Biochemist: The target, a GIY-YIG domain-containing protein from Alphaproteobacteria, ends in a phenylalanine, and the starting nanobody sits against that ring.

Target: MGASGIEDKYFVYIMTNRPRGTFYVGFTSDLIKRVWQHRTHQLKNSFTDRYNLERLVWVENYREVTVAIQREKRIKRWRRAWKIELVERSNPDWRDLWEDFRF

Starting binder: EVQLVESGGGLVQPGGSLTLSCAASGFTFRISVMAWYRQAPGKKRELVAGINGLGETEYMDSVKGRFTISRDNAKNSVYLQMNSLRAEDTAVYYCATKYLFFEGRVLRSKKLWGQGTLVTVSS

This is the structural model for those sequences.
């Protein structure tokens, strides 16, 4: 079992409304707070607010902020099929990963 | 190696106070949910208090106002401050997590329990 250390502080993530649905690719240094904001619609008029993108389905972590931002920008430009493949590689059941932050 | 190491248990008189500590290592602590459970002899293990990565807390009704859970992300530690202790608080207290970790760069989760620390409240 491999584990990434606590020193990896930057996250690229994907929100969706349903399996293979509408995607939002984001970057954050505070994953739990940002996903909570998406899920509770705190980011008024954002893409995730307008399309009800409440499911966290994919996350990568990075030590370096510039690498994470470049990864985010690259994934944003990918074709839809590539984003689906990316998510399904690690999360074939499209499980809502937010469930791992709850008791 | 992923670990939870509890400390701070002991014998205390009714009305006394005790602080339990749990040091965590080997996972992404700051985004993981942390909790204290307890188990008295002949009883099922029960959630005492929990704290998530946002700092939101939850307490069982019988300890509200007496117990406080907190976390220190810089020290990868969670604490349970127990005040106004009663005989019915006597139990083995367990630190627990649904810890989050990255396999490579991808997020996964796993449950983990500590070994437990005994708290005895008696005259």
């Amino acid at each position: 079992m491999g584990a990434s250390g606590i020193e990896d502080k930057y996250f690229v993530y994907i929100m969706t409304n349903r399996p293979r649905g509408t995607f939002y690719v984001g970057f954050t240094s505070d994953l739990i707070k940002r996903v909570w904001q998406h899920r509770t619609h705190q980011l008024k008029n954002s893409f995730t607010d307008r399309y009800n993108l409440e499911r966290l389905v994919w996350v990568e972590n990075y030590r370096e902020v510039t690498v994470a931002i470049q990864r985010e920008k690259r994934i944003k430009r990918w074709r839809r099929a590539w984003k689906i493949e990316l998510v399904e590689r690690s999360n074939p059941d499209w499980r809502d990963l937010w469930e791992d932050f709850r008791f | 190696e992923v670990q939870l190491v509890e400390s701070g248990g002991g014998l205390v008189q009714p009305g006394g106070s005790l602080t339990l500590s749990c040091a965590a290592s080997g996972f992404t602590f700051r985004i993981s949910v942390m909790a204290w459970y307890r188990q008295a002899p002949g009883k099922k293990r029960e959630l005492v208090a929990g704290i998530n990565g946002l700092g939101e807390t939850e307490y069982m009704d019988s300890v509200k106002g007496r117990f406080t859970i907190s976390r220190d992300n810089a020290k990868n530690s969670v604490y349970l401050q127990m005040n106004s202790l009663r005989a019915e608080d006597t139990a083995v207290y367990y630190c627990a997590t649904k810890y989050l970790f990255f396999e490579g760069r991808v997020l996964r989760s796993k449950k983990l329990w500590g070994q437990g620390t005994l708290v005895t409240v008696s005259s």

How should I read its edits?

Structural biologist: The structures are models, so every effect on binding is a prediction. Numbering runs sequentially along each chain, without an antibody scheme. Each mutant is built from and compared with the incumbent, the best design so far.

Biochemist: What do R30Y, T57I and E103T do together?

Structural biologist: They are predicted to be helpful, and this mutant becomes the incumbent. In CDR1, Arg30 grazes the target's Asp8, Lys9, Phe11, Ser29 and Ile32, whereas tyrosine brushes only Asp8. Before and after, binder position 57 lacks a steady partner and 103 skims target Gly2. These contacts don't explain the gain.

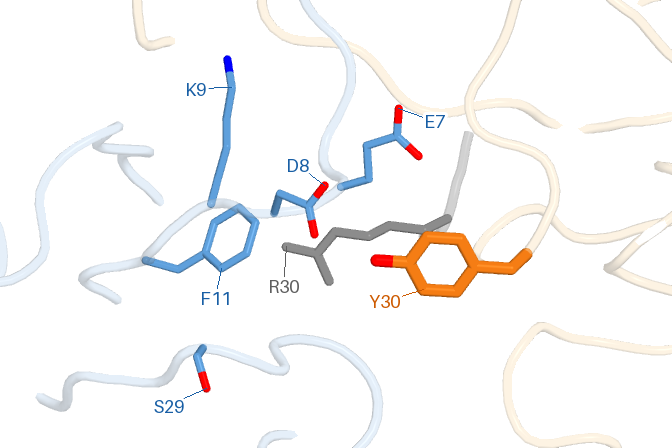
R30Y, with the old side chain gray, the new one orange, and target Glu7, Asp8, Lys9, Phe11 and Ser29 blue. Dashes in these pictures mark polar contacts in a single prediction; the text goes by what most predictions agree on, which may be fewer bonds.

Biochemist: And I51M, E58S and R105L?

Structural biologist: That set is predicted to be harmful. In the incumbent's CDR2, Glu58 rests on target Phe103 and Ile51 grazes it. CDR3's Arg105 lies against target Glu60 and Tyr62 and hydrogen-bonds to the Asn61 backbone. The mutant cannot be placed reliably, and no single edit can be blamed.

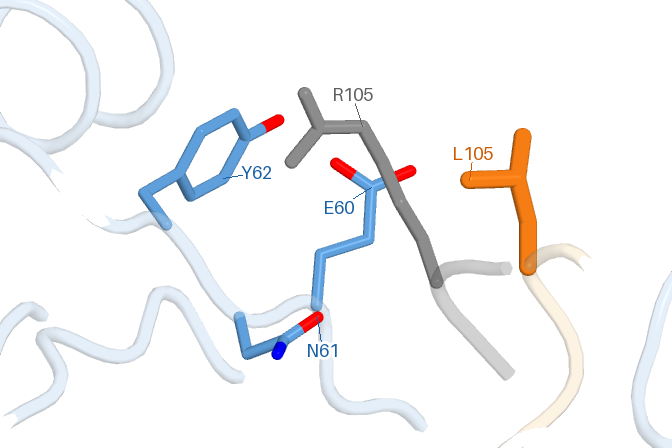
R105L, overlaid on the earlier pose, beside target Glu60, Asn61 and Tyr62.

Biochemist: What about G50M, I51M and L100D?

Structural biologist: They are predicted to be very harmful. Binder Gly50 and Ile51 lightly touch target Phe103, while CDR3's Leu100 nestles against target Ile6, Asp100 and Phe101. The new contacts are uncertain. An aspartate could sacrifice hydrophobic contact and repel target Asp100, though the methionines may contribute.

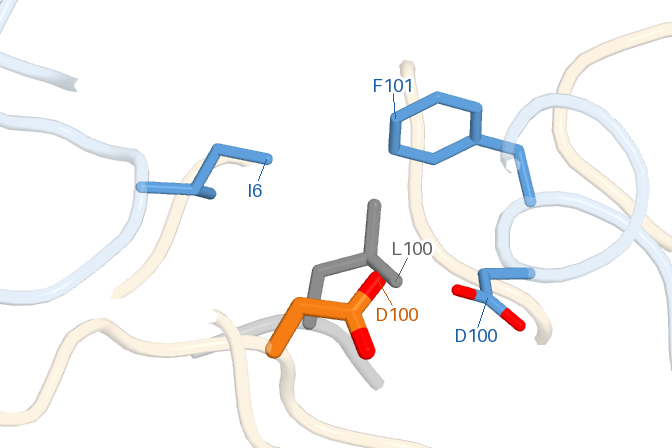
L100D with target Ile6, Asp100 and Phe101.

Biochemist: How does I51V fare alone?

Structural biologist: It is predicted to be harmless, with no real gain, so the binder keeps Ile51. Either side chain only skims target Phe103, which may be why trimming a carbon matters little.

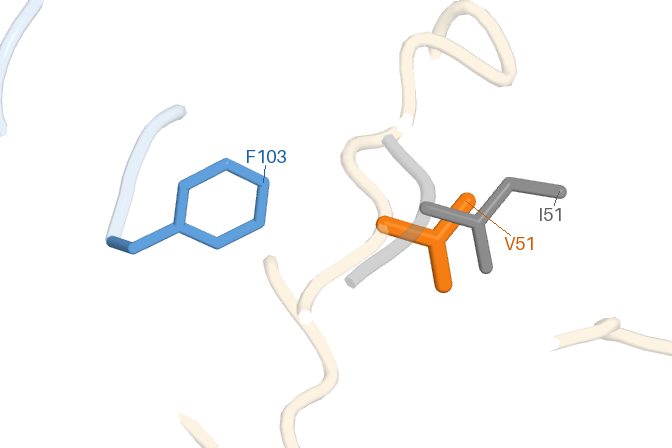
I51V near target Phe103.

Biochemist: What happens with V106K?

Structural biologist: This edit is predicted to be harmful. CDR3's Val106 sits against Ser90 in a target helix, and the lysine mutant has no dependable placement. A long, charged chain may substitute poorly for that compact contact.

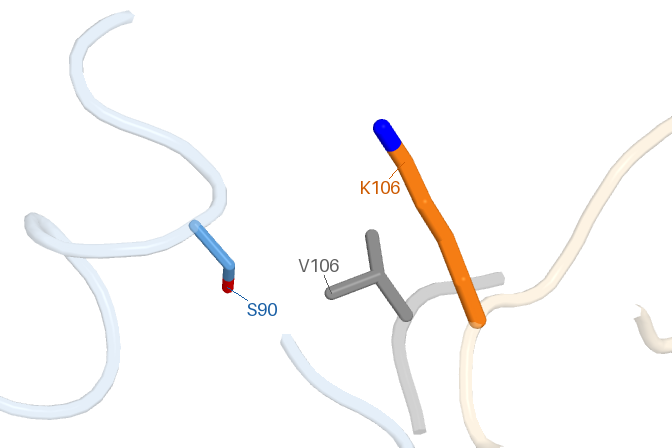
V106K beside target Ser90.

Biochemist: And T28Y, V33K and A35W, all in CDR1?

Structural biologist: Together they are predicted to be harmful. Binder Val33 fits against target Phe101, Arg102 and Phe103. Binder Thr28 grazes target Ile6 and Glu7, and binder Ala35 brushes the terminal ring. The mutant's arrangement is unresolved. Lysine might be unwelcome between aromatic rings and an arginine, but the added bulk elsewhere could also matter.

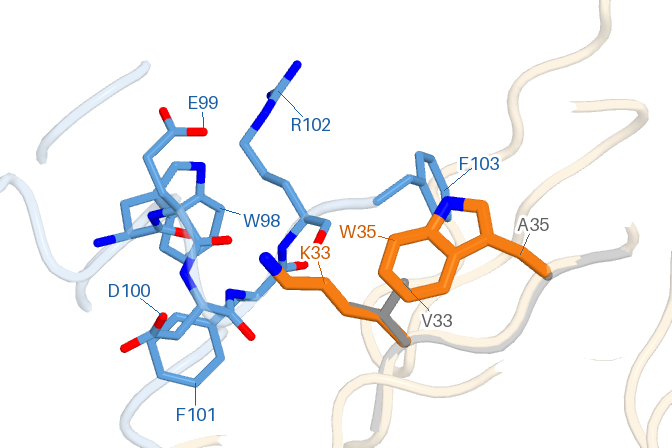
V33K and A35W, overlaid on the earlier pose, with target Trp98 through Phe103.

Biochemist: What of V33I, R105G and S109A?

Structural biologist: The combination is predicted to be harmful. It alters binder Val33 at the target's tail, removes binder Arg105's side chain, and deletes the hydroxyl of CDR3's Ser109, a residue that hydrogen-bonds to target Asp100. With no trustworthy model of the new contacts, I can't separate these effects.

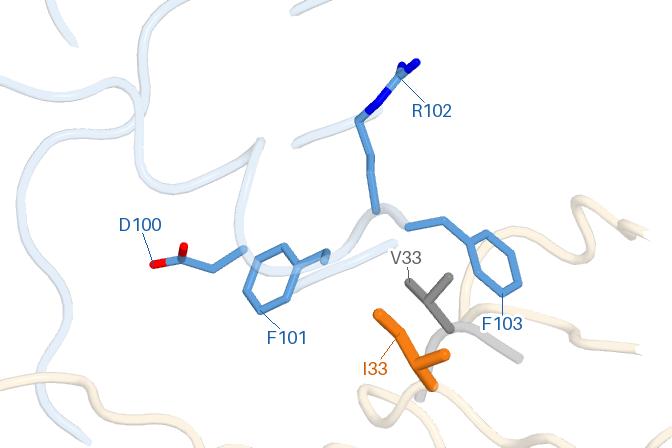
V33I with target Asp100, Phe101, Arg102 and Phe103.

Biochemist: Does R105W alone change anything?

Structural biologist: It is predicted to be harmful. The arginine lies along target Glu60 and Tyr62 and bonds to the Asn61 backbone, while the tryptophan mutant finds no convincing fit. Perhaps a rigid ring cannot follow that surface as a flexible, positive chain does.

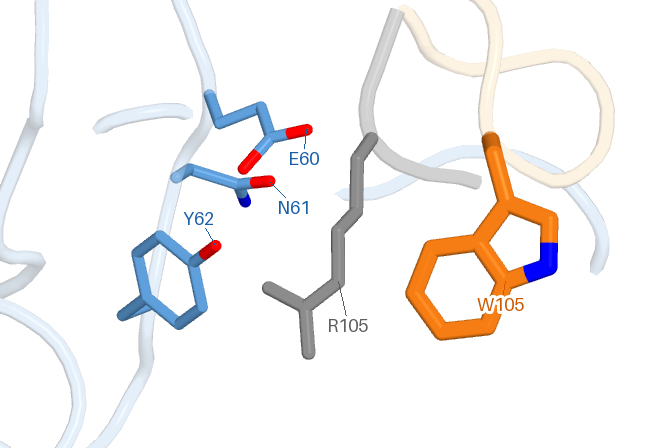
R105W, overlaid on the earlier pose, near target Glu60, Asn61 and Tyr62.

Biochemist: And S109R?

Structural biologist: That is predicted to be very harmful. Binder Ser109 both touches and hydrogen-bonds to target Asp100. Arginine could in principle pair with that acid, yet the complex becomes uncertain. I infer that the spacing suits a short side chain.

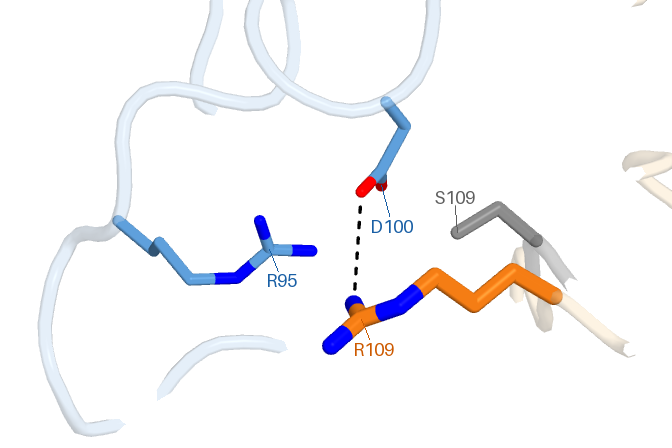
S109R with target Arg95 and Asp100.

Biochemist: What comes of T28I, L100F and R105G?

Structural biologist: They are predicted to be helpful, and all three carry forward. The binder shifts. Where its Thr28 only grazes target Ile6 and Glu7, Ile28 rests on target Ile6 and Phe11. Binder Phe100 retains leucine's contacts with target Asp100 and Phe101, but not Ile6. Binder Gly105 trades arginine's contacts for a backbone hydrogen bond to target Ser90.

Binder Tyr30 now meets target Asp30 and Ile32 and bonds to the Leu31 backbone. Meanwhile, binder Val33 loses target Phe101 and Arg102, and binder Leu54 loses target Trp36. The gain belongs to the set, particularly as R105G also appears in a harmful combination.

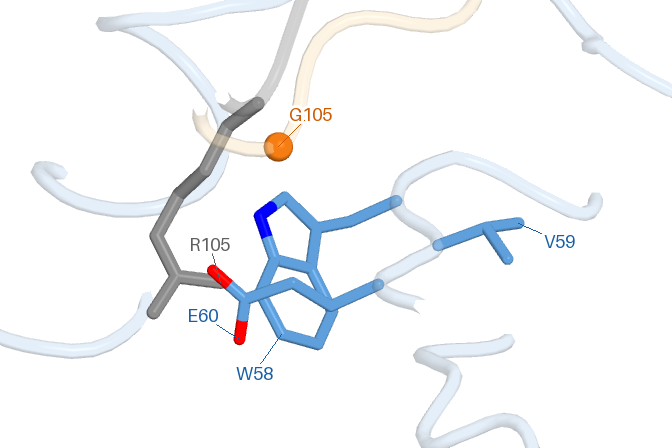
R105G, with the old binder overlaid on the new pose, near target Trp58, Val59 and Glu60.

Biochemist: How about N52F?

Structural biologist: It is predicted to be very harmful. CDR2's Asn52 lies against target Phe103. A second ring might seem a natural partner, but the mutant has no reliable placement, possibly because there is too little room.

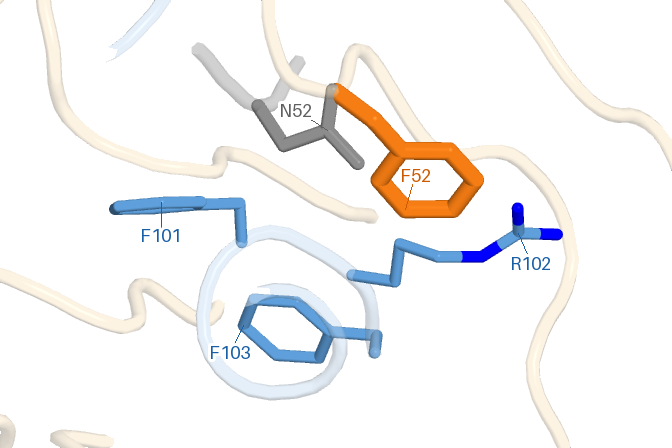
N52F beside target Phe101, Arg102 and Phe103.

Biochemist: And I28K, I31T and F102L?

Structural biologist: This mutant is predicted to be severely harmful. Binder Ile28 covers target Ile6 and Phe11, binder Ile31 meets target Ile32 and Phe101, and CDR3's Phe102 rests on target Phe11, Val59 and Asn61. Their replacements can't be located with confidence. Adding charge and polarity while shrinking side chains plausibly spoils this largely hydrophobic patch.

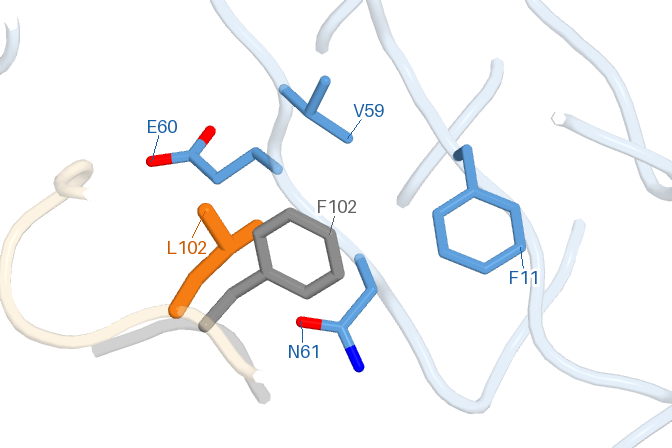
F102L, overlaid on the earlier pose, with target Phe11, Val59, Glu60 and Asn61.

Biochemist: What does the reversal I57T do?

Structural biologist: It is predicted to be harmless, about level with the incumbent, which keeps Ile57. Both residues merely brush target Phe103, suggesting that this CDR2 position contributes little here.

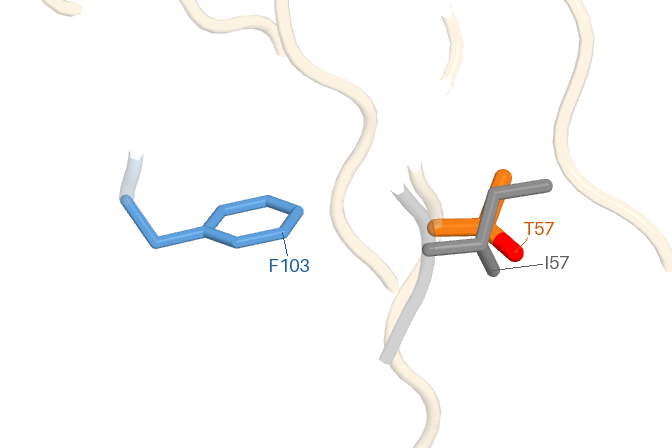
I57T near target Phe103.

Biochemist: What about I28V, I31V and G50D?

Structural biologist: They are predicted to be very harmful. The valines shorten the binder's isoleucines that touch target Ile6, Phe11, Ile32 and Phe101, and aspartate adds charge where glycine skims target Phe103. The resulting pose is doubtful, so looser packing, a poorly accommodated acid or both could be responsible.

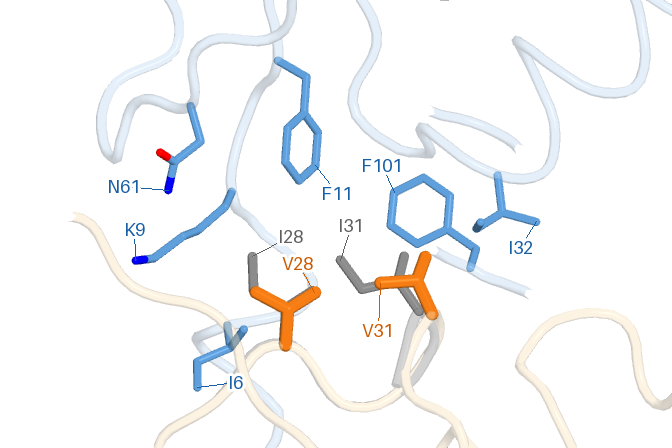
I28V and I31V, overlaid on the earlier pose, with target residues including Ile6, Phe11, Ile32 and Phe101.

Biochemist: And F101L, in the binder's CDR3?

Structural biologist: It is predicted to be very helpful and joins the incumbent. Neither phenylalanine nor leucine holds a steady target contact there, so direct contacts don't explain it. Elsewhere, binder Ile31 gains target Phe11 and Leu31, and binder Leu54 gains target Phe101. The smaller residue may let the loops settle differently.

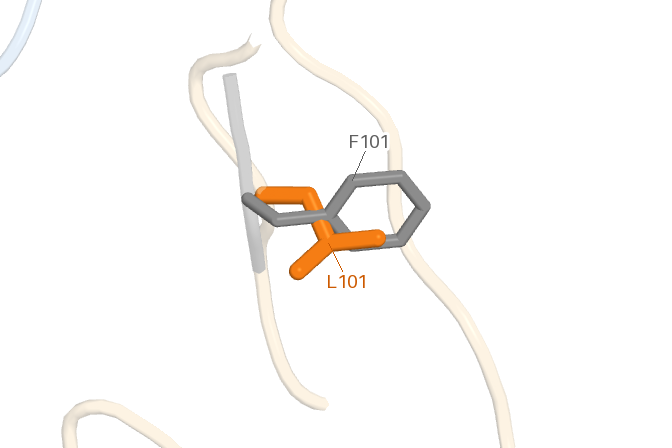
F101L, with no target residue close enough to draw.

Biochemist: How does E56Q compare?

Structural biologist: This one is predicted to be harmful. CDR2's Glu56 leans on target Phe103 and forms a salt bridge with target Arg102. Glutamine keeps the ring contact but loses the bridge. Since their shapes are similar, the negative charge probably makes the difference.

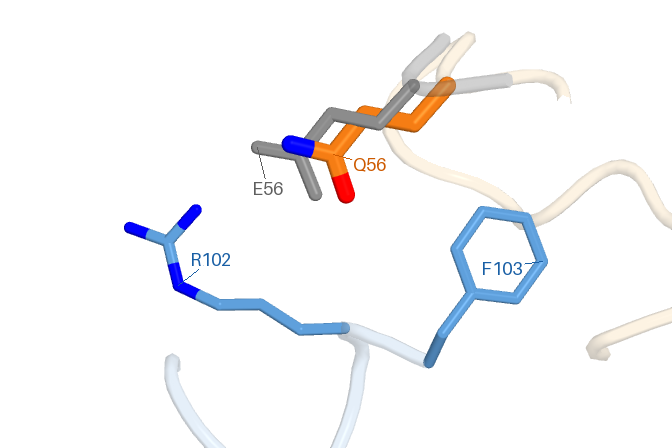
E56Q with target Arg102 and Phe103.

Biochemist: What if Y30R, L101F and G105R restore three starting residues?

Structural biologist: That is predicted to be severely harmful. Binder Tyr30 contacts target Asp30, Leu31 and Ile32, and binder Gly105 bonds to target Ser90, while binder Leu101 has no lasting partner. No clear arrangement emerges for the mutant. Undoing F101L probably contributes, and the arginines may not suit the shifted pose.

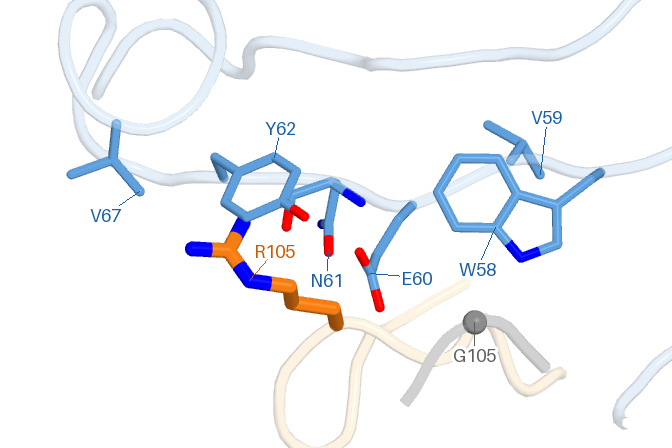
G105R, overlaid on the earlier pose, near target Trp58 through Tyr62 and Val67.

Biochemist: And I31P, I57P and G105L?

Structural biologist: These are predicted to be very harmful. Binder Ile31 sits among target Phe11, Leu31, Ile32 and Phe101, binder Ile57 grazes target Phe103, and the glycine supplies the bond to target Ser90. The new contacts are unresolved. Prolines could distort the backbone and leucine could crowd CDR3, but neither effect is isolated.

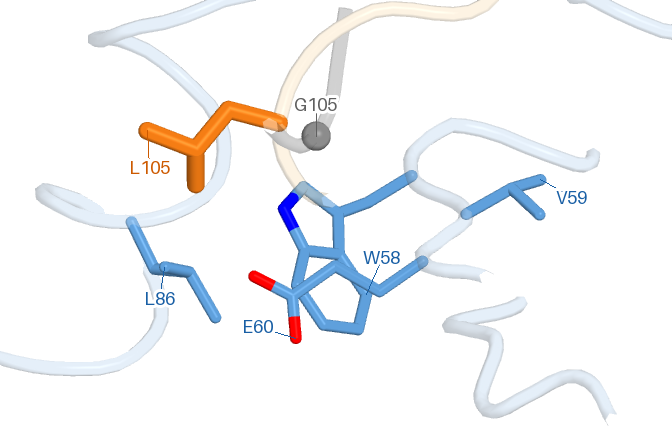
G105L with target Trp58, Val59, Glu60 and Leu86.

Biochemist: What does Y30S do?

Structural biologist: It is predicted to be harmful. The tyrosine lies against target Asp30 and Ile32 and bonds to the Leu31 backbone, whereas serine only just reaches Ile32. Binder Ile31 also loses target Phe11, and binder Phe102 loses target Leu31. A hydroxyl apparently needs the ring's reach and surface here.

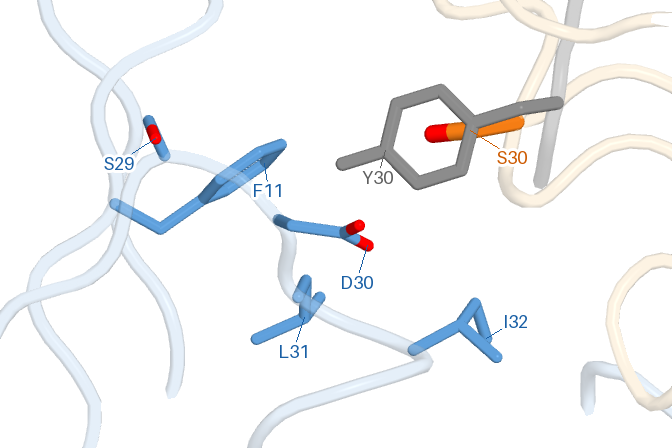
Y30S with target Phe11, Ser29, Asp30, Leu31 and Ile32.

Biochemist: Which design is best overall?

Structural biologist: The incumbent carrying T28I, R30Y, T57I, L100F, F101L, E103T and R105G. It is predicted to be far better than the start, with a confidently modelled interface.

Final binder: EVQLVESGGGLVQPGGSLTLSCAASGFIFYISVMAWYRQAPGKKRELVAGINGLGEIEYMDSVKGRFTISRDNAKNSVYLQMNSLRAEDTAVYYCATKYFLFTGGVLRSKKLWGQGTLVTVSS

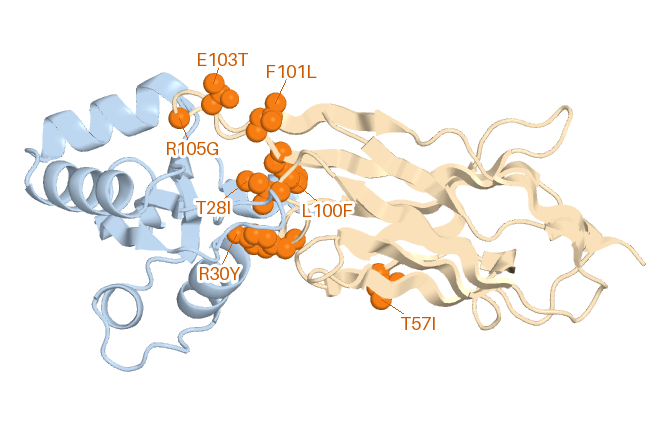
The final complex, with the target pale blue, the binder pale orange, and side chains that differ from the start as orange spheres.

Biochemist: So what does this target want from a binder?

Structural biologist: The predictions favor hydrophobic cover over the target's Phe11, Leu31, Ile32 and Phe101, supplied by binder Ile28, Ile31, Leu54, Phe100, Phe102 and Leu107, although their individual contributions aren't isolated. Beside that patch they favor tyrosine at binder position 30. Around the target's terminal Phe103 sit binder Val33, Asn52, Glu56 and Glu58, with a modest size preferred at 52 and an acid at 56 to pair with target Arg102.

In CDR3, Lys98 hydrogen-bonds to the backbone of the target's tail, Gly105 suits the final pose, and leucine is favored over phenylalanine at 101 despite having no steady contact. The single edits argue against a ring at binder position 52, neutralizing 56, serine at 30 and, in the earlier pose, tryptophan at 105 or long positive chains at 106 and 109. Less directly, the combined edits warn against charge, proline or smaller side chains at the hydrophobic contacts.